# Substitutions at the interface of a minibinder and an aspartyl protease

## The starting design and its site

The starting design was a 63-residue minibinder modelled against an aspartyl protease from Adonisia turfae, or possibly one domain of that protein. Structures and binding outcomes alike came from computational prediction, and none was measured.

Target sequence: MAKDSTVAVATAPVAATATGVARVPIIQRRGGTPVIAVNFNGRRYPMILDTGASHTHITRAMANDLGINVVGQASVATASNSRAVVDVGYVESISVGNITHRNLPVSIGDAVPIGLLGNDVYKNFDVILQVNSVEFRPR

Starting binder sequence: NKMRVKETRYITVPYEKVKDLKVGEGILNVPNLPDDQPAFGRVIKIDKKKGIAKIQYYIREPV

The two are predicted to dock like this:
Amino acid sequence: MAKDSTVAVATAPVAATATGVARVPIIQRRGGTPVIAVNFNGRRYPMILDTGASHTHITRAMANDLGINVVGQASVATASNSRAVVDVGYVESISVGNITHRNLPVSIGDAVPIGLLGNDVYKNFDVILQVNSVEFRPR
Amino acid sequence: NKMRVKETRYITVPYEKVKDLKVGEGILNVPNLPDDQPAFGRVIKIDKKKGIAKIQYYIREPV
């Protein structure tokens, strides 16, 4: 029922639209952590919203789907290991709600079964968790 | 994916930002960049006495 965009412009809270606040549905929860749909090069993928992650991580399957090649490796901190080496690739376009990044470096691997959306994407936004949605408010 | 290096840049950061890294290691989110664009880079020099590190990083673009 997302076809009523003119009513959202005319009758939705105009202040929320004017401030650039975006509300993104939570499509599931994994261990209490929200999962939201994120666009990669115009294709939607489920992503864990991980407020503890400094960088965004995609699965090997996602990288293959998106045609993302490994361009190097990085050393990253892990919860169970002091440092790990991960493959790095670039995402041409990533968007969620009102947030867009282009040419974003991401880690690639299969440490988790779906991707992790990291602070690199929403660092300029306040992240407000609602019951069924996540709000991204420009800081 | 069809991304190319447009430009190679350098930044000097406080050593504390990269204290767990060694020269030659890649860094996924280069700290203290002057814009909000995340970038992948590599530590090329560490001077613990001065408390600084030098990072080489890349601006990439679609081919």

The binder lay across a surface formed largely by the target's strands. Its second strand met the target at S75, where binder G26 made a backbone-to-backbone hydrogen bond and binder E25 rested alongside, with binder D20 nearby against target R83. From the binder's loops, L28 reached target H55, V88, P105 and V106, P38 covered target L104 and P105, and F40 spread over target G72 to A74, V88, Y90 and P105. Binder R60 lay against target V71 and Y90, while at the amino terminus N1 and M3 met target G67 and N103, respectively.

Each subsequent design was made by substituting binder residues in the running best, initially the starting design, and was compared with it.

## The strand contact at target S75

The complex formed by the target and the binder bearing G26M was predicted to be far looser than with the running best. Glycine had joined the binder's second strand to the backbone of target S75, whereas with methionine no reliable bound arrangement emerged. Backbone pairing brings two chains very close, and the long side chain may not have fitted between them. The substitution was discarded.

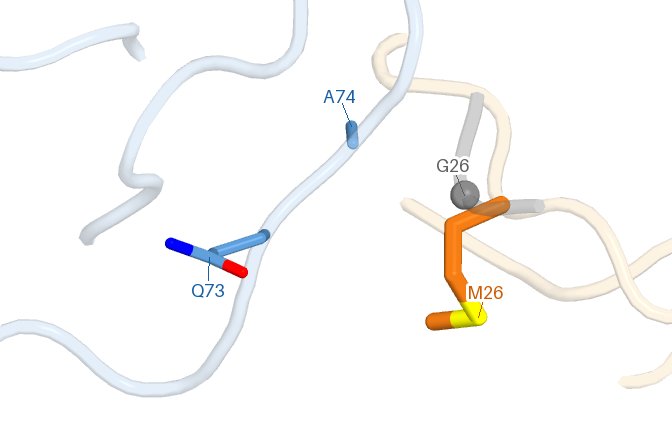
G26M is shown near target Q73 and A74, with the old side chain in gray, the new one in orange and target residues in blue. These views use one predicted model apiece and draw its polar contacts as dashes; some don't hold up in repeat predictions, and the text doesn't count them.

G26A made predicted binding weaker and was also discarded. Alanine preserved the backbone bond to target S75 and added a contact with target A74, but binder F40 lost its contacts with target Q73 and A74. Even a methyl group seemed to hold this stretch of the target away from the phenylalanine, suggesting that there was little room at position 26.

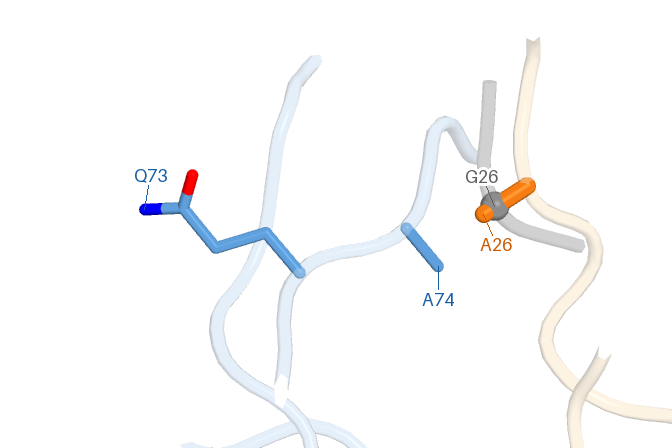
G26A is shown beside target Q73 and A74.

L21F probably improved binding, according to the prediction. Leucine in this loop had only grazed target S75 and R83, whereas the larger phenylalanine settled against S75. Elsewhere, binder D36 gained a salt bridge to target K123 and binder F40 reached target V71, so the benefit may have come partly from a shift in how the whole binder sat. This design became the running best.

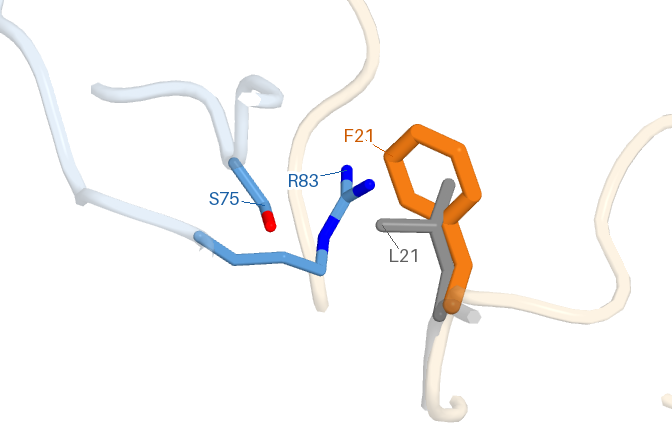
L21F is shown with target S75 and R83.

In terms of computed binding, E25K was a step backward from the running best. Glutamate on the second strand had rested against target S75, but lysine hardly reached it. The salt bridge from binder D36 to target K123 and a hydrogen bond from the backbone of binder R60 to target N103 also disappeared. Reversing the charge may have unsettled the binder's position, although no charged partner of E25 was evident. Glutamate was retained.

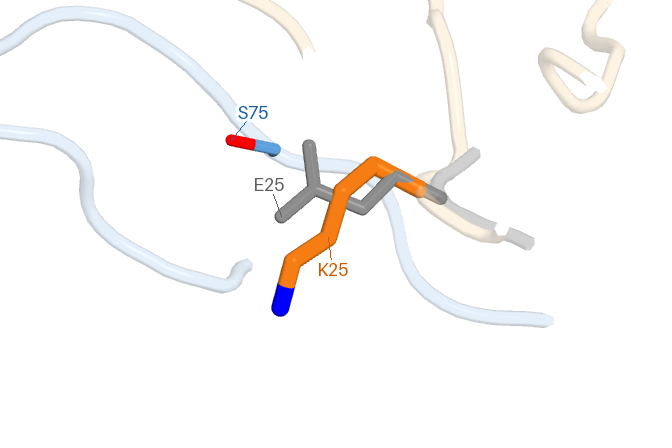
E25K is shown next to target S75.

## The surface around target P105 and Y90, and its margins

In the presence of P38I, modelled binding to the target appeared unaffected. The loop proline had lain against target L104, and isoleucine extended this contact to target P105, D120 and K123. However, binder D36 lost its hydrogen bond and salt bridge to target K123, and binder Q37 lost its hydrogen bond to the backbone of target R102. The added packing plausibly just offset these polar losses, and proline stayed.

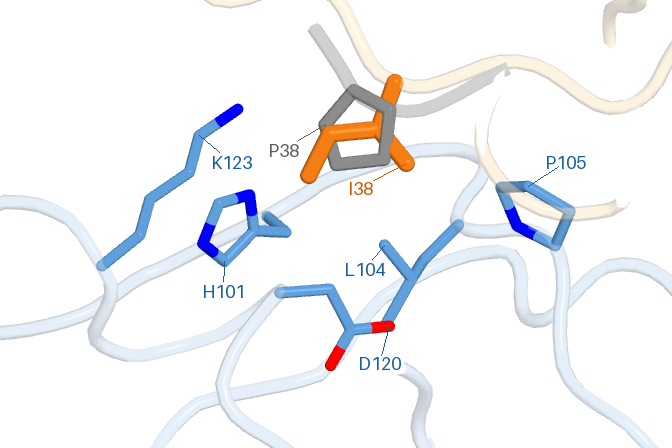
P38I is shown among target H101, L104, P105, D120 and K123.

With R60Y, the complex was predicted to be tighter than with the running best. On the binder's fourth strand, tyrosine covered target V71 and Y90 as arginine had, though the backbone hydrogen bond to target N103 was absent from this model. An aromatic ring may suit this largely nonpolar patch better than a flexible, charged chain. Binder N1 also gained contact with target I68 and hydrogen bonds to the backbone of target Y90 and E92, while binder F40 moved off target P105. R60Y joined L21F in the running best.

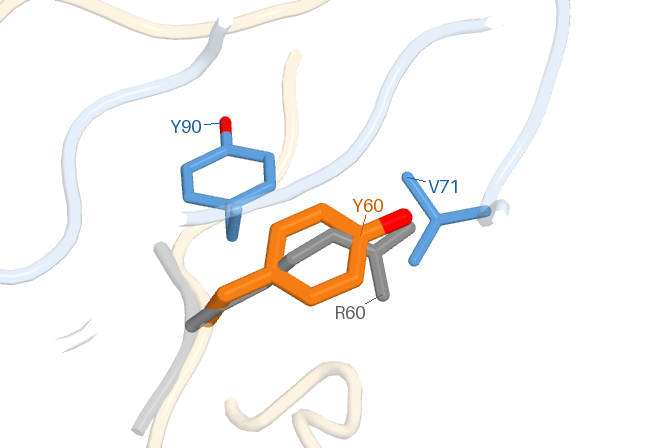
R60Y is shown against target V71 and Y90.

F21M made no appreciable difference to predicted binding and was not adopted. Methionine only brushed target S75 and R83, much as the original leucine had, and gave up phenylalanine's closer contact with S75. That contact alone therefore did not explain the earlier gain from L21F, and an aromatic ring did not seem essential here.

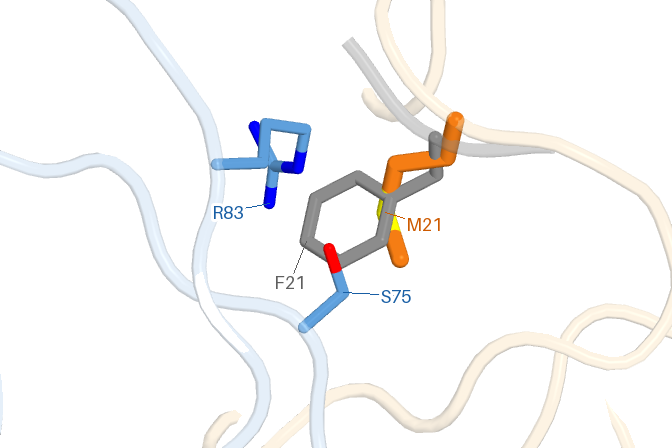
F21M is shown near target S75 and R83.

L28S probably impaired binding severely, to judge from the model. Leucine had filled a mostly hydrophobic site formed by target H55, V88, P105, V106 and S107. Serine kept only H55, to which it made a hydrogen bond, and binder N1 lost its backbone bond to target L66. The new polar interaction evidently could not replace the burial of a larger nonpolar side chain, and leucine was retained.

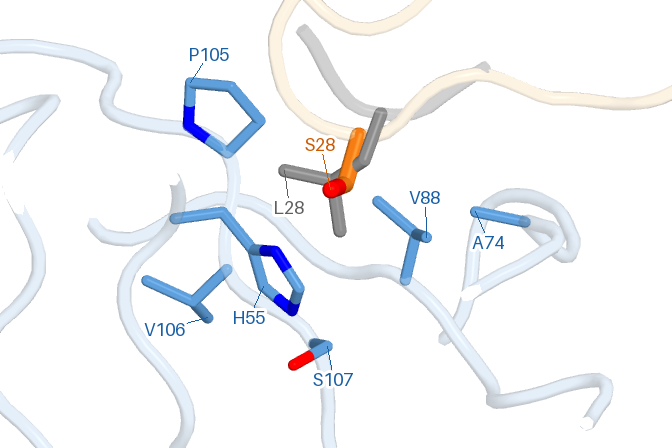
L28S is shown within the site lined by target H55, A74, V88, P105, V106 and S107.

In terms of predicted binding, F21M/E25N/N29R fell behind the running best. Methionine again loosened the contact with target S75, while asparagine at position 25 maintained its own. In the loop, N29 had bonded to the backbone of target S54; arginine instead lay against target D120, close to the like charge of target K123. Binder D35 gained a salt bridge to that lysine, but binder N1 lost bonds to target N41 and E92, and binder M3 left target N103.

Since F21M alone had been neutral, suspicion fell on the other substitutions, whose effects could not be separated. None was carried forward.

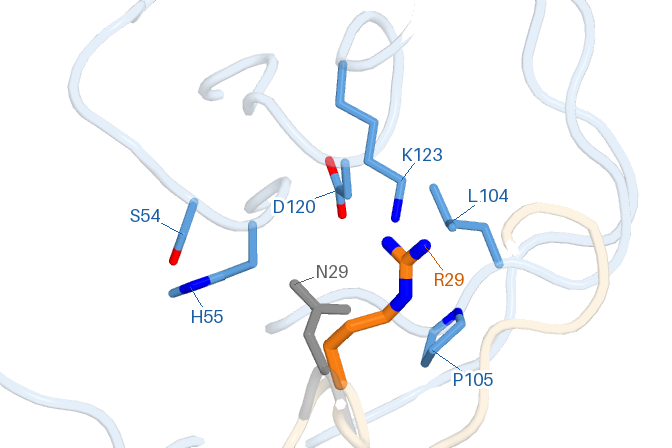
N29R is shown with target S54, H55, L104, P105, D120 and K123.

With L28I present, computed binding appeared unchanged. Isoleucine reached the same target residues as leucine: H55, V88, P105, V106 and S107. Taken with the serine result, this suggested that the site needed hydrophobic bulk but tolerated a different branching pattern. The running best kept leucine at this stage.

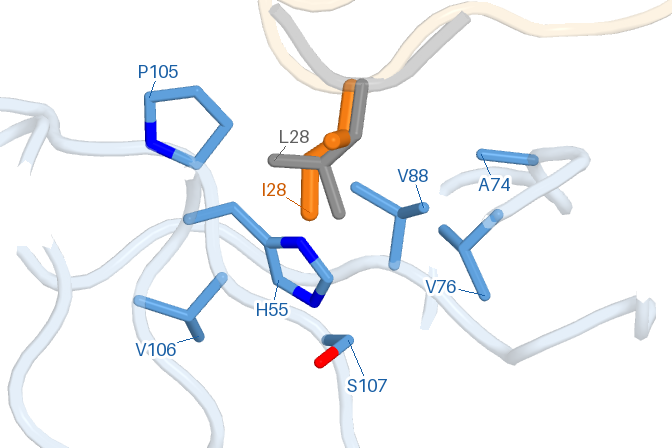
L28I is shown among target H55, A74, V76, V88, P105, V106 and S107.

## The binder's amino terminus and the region around its second strand

The complex formed with the binder bearing N1Q was predicted to be about as tight as with the running best. Asparagine had touched target I68 and made hydrogen bonds to target N41 and the backbone of target Y90 and E92. Glutamine gave these up but kept the backbone bond to target L66, added another to target G67 and rested against E92. The terminus seemed able to exchange one polar arrangement for another, and the substitution was not kept.

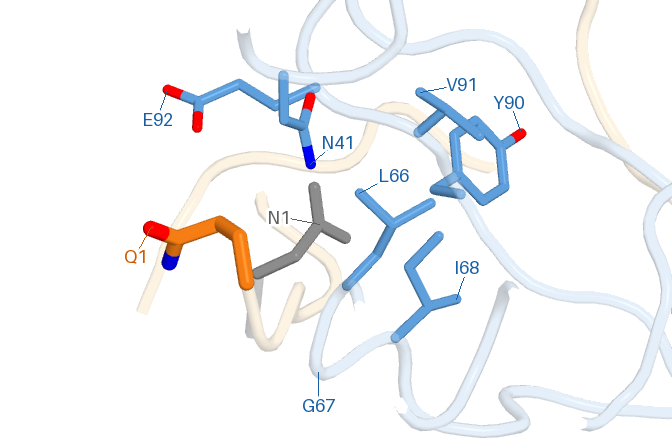
N1Q is shown with target N41, L66, G67, I68, Y90, V91 and E92.

G26D made predicted binding much weaker and was discarded. The backbone bond to target S75 was lost, and aspartate merely skimmed target Q73 to S75. Binder N1 also lost its hold on target I68, Y90 and E92, although binder D36 gained contact with target K123. Together with alanine and methionine, aspartate pointed to a lack of space at position 26, perhaps compounded here by the cost of confining a charge.

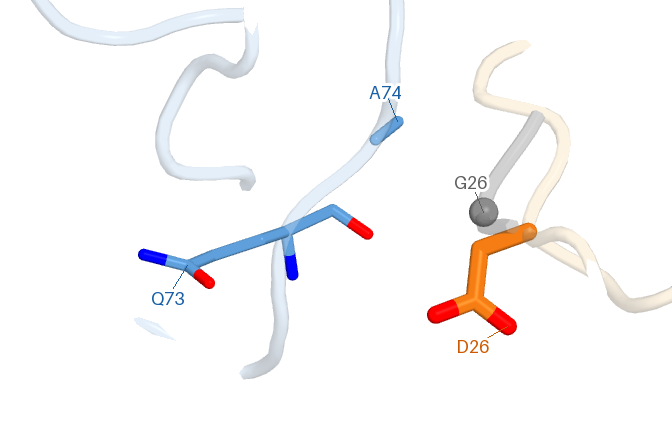
G26D is shown beside target Q73 and A74.

F21H/E25I/L28Q was expected to impair binding greatly. The original residues had lain against target S75 and filled the site around target V88 and P105, but the altered binder could not be placed with confidence. A polar glutamine in that hydrophobic site was a plausible cause, given the result with serine, but none of these substitutions was tested alone. The running best was unchanged.

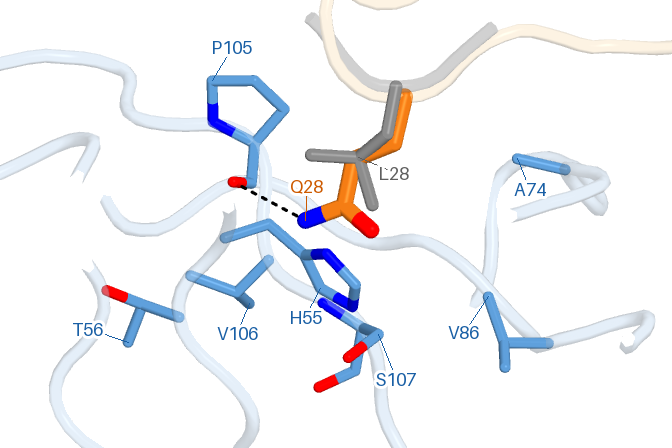
L28Q is shown near target H55, T56, A74, V86, P105, V106 and S107.

For computed binding, I27W was a large step backward and was rejected. Isoleucine and tryptophan both made only marginal contact with target A74, while binder F21 shifted from target S75 to R83. These small changes did not account for the size of the loss. The bulky ring may have disturbed the binder's own packing along the second strand, between G26 and L28.

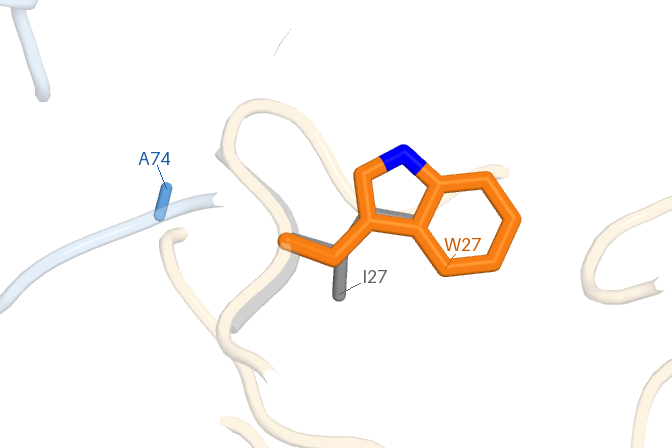
I27W is shown next to target A74.

In the presence of K2I, predicted binding appeared unaffected. Lysine in the terminal loop had grazed target G67 and N69, and isoleucine lay more closely against N69. A nonpolar contact with this polar residue presumably offered little, and lysine remained.

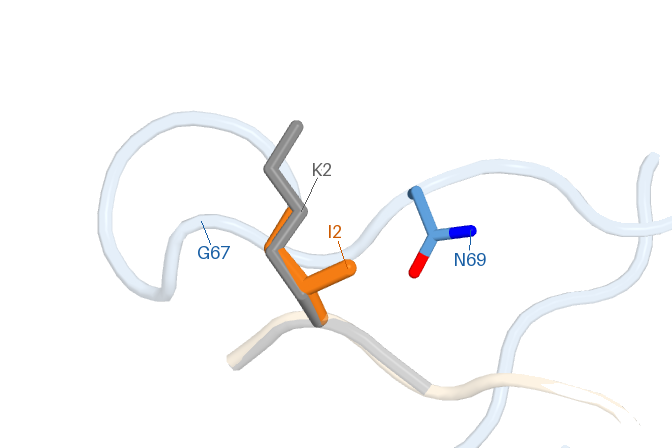
K2I is shown with target G67 and N69.

The complex with the binder bearing L28I/R42K/Y58E was predicted to be tighter than with the running best. Isoleucine preserved leucine's contacts in the hydrophobic site. Position 42, on the third strand, had no persistent target contact as either arginine or lysine, and position 58, on the fourth, only brushed target Y90 as either tyrosine or glutamate. Binder M3 lost a backbone hydrogen bond to target N69.

These contacts did not explain the gain. Because L28I alone had been neutral, R42K, Y58E or the combination presumably contributed, perhaps through the binder's own structure. All three were carried forward.

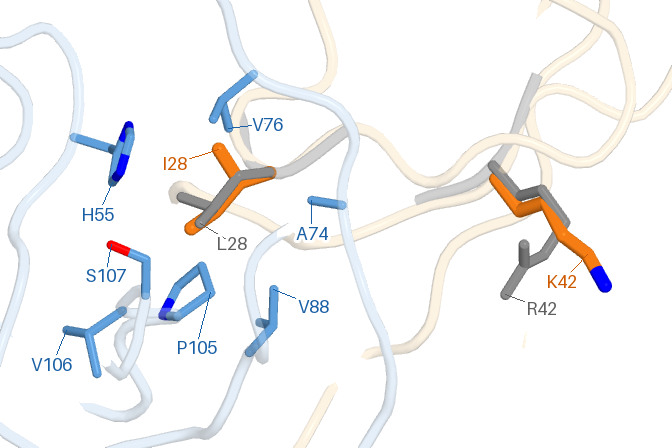
L28I and R42K are shown with target H55, A74, V76, V88, P105, V106 and S107.

## The assembled interface

The best design overall carried L21F/L28I/R42K/Y58E/R60Y. Its interface was modelled with confidence, and its predicted binding was far better than that of the starting design.

Final binder sequence: NKMRVKETRYITVPYEKVKDFKVGEGIINVPNLPDDQPAFGKVIKIDKKKGIAKIQYEIYEPV

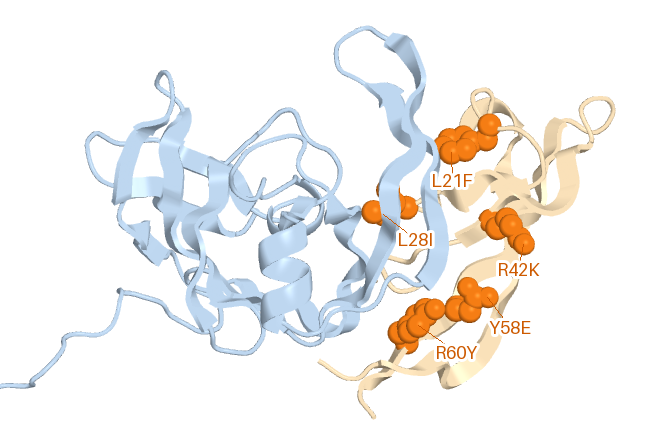
The whole final complex is shown with the target in pale blue, the binder in pale orange and the side chains that differ from the start as orange spheres.

The predictions favored a binder that paired closely with the backbone of target S75 and covered the nonpolar surface nearby. This called for glycine at binder position 26, leucine or isoleucine at 28 in the site around target V88, P105 and V106, and tyrosine in preference to arginine at 60, over target V71 and Y90. Binder F40 spanned much of the same surface, although it was never varied. Phenylalanine or methionine served at position 21, and glutamate was preferred to lysine at 25. Around this core, binder N29 bonded to target S54, D36 to target K123 and N124, and Q37 to the backbone of target R102 and N103, while positions 1, 2 and 38 tolerated the alternatives tried.

The predictions disfavored every side chain tested at position 26, tryptophan at 27 and a small polar residue at 28. Added contacts were no guarantee of tighter predicted binding, particularly when they came at the expense of interactions elsewhere on the interface.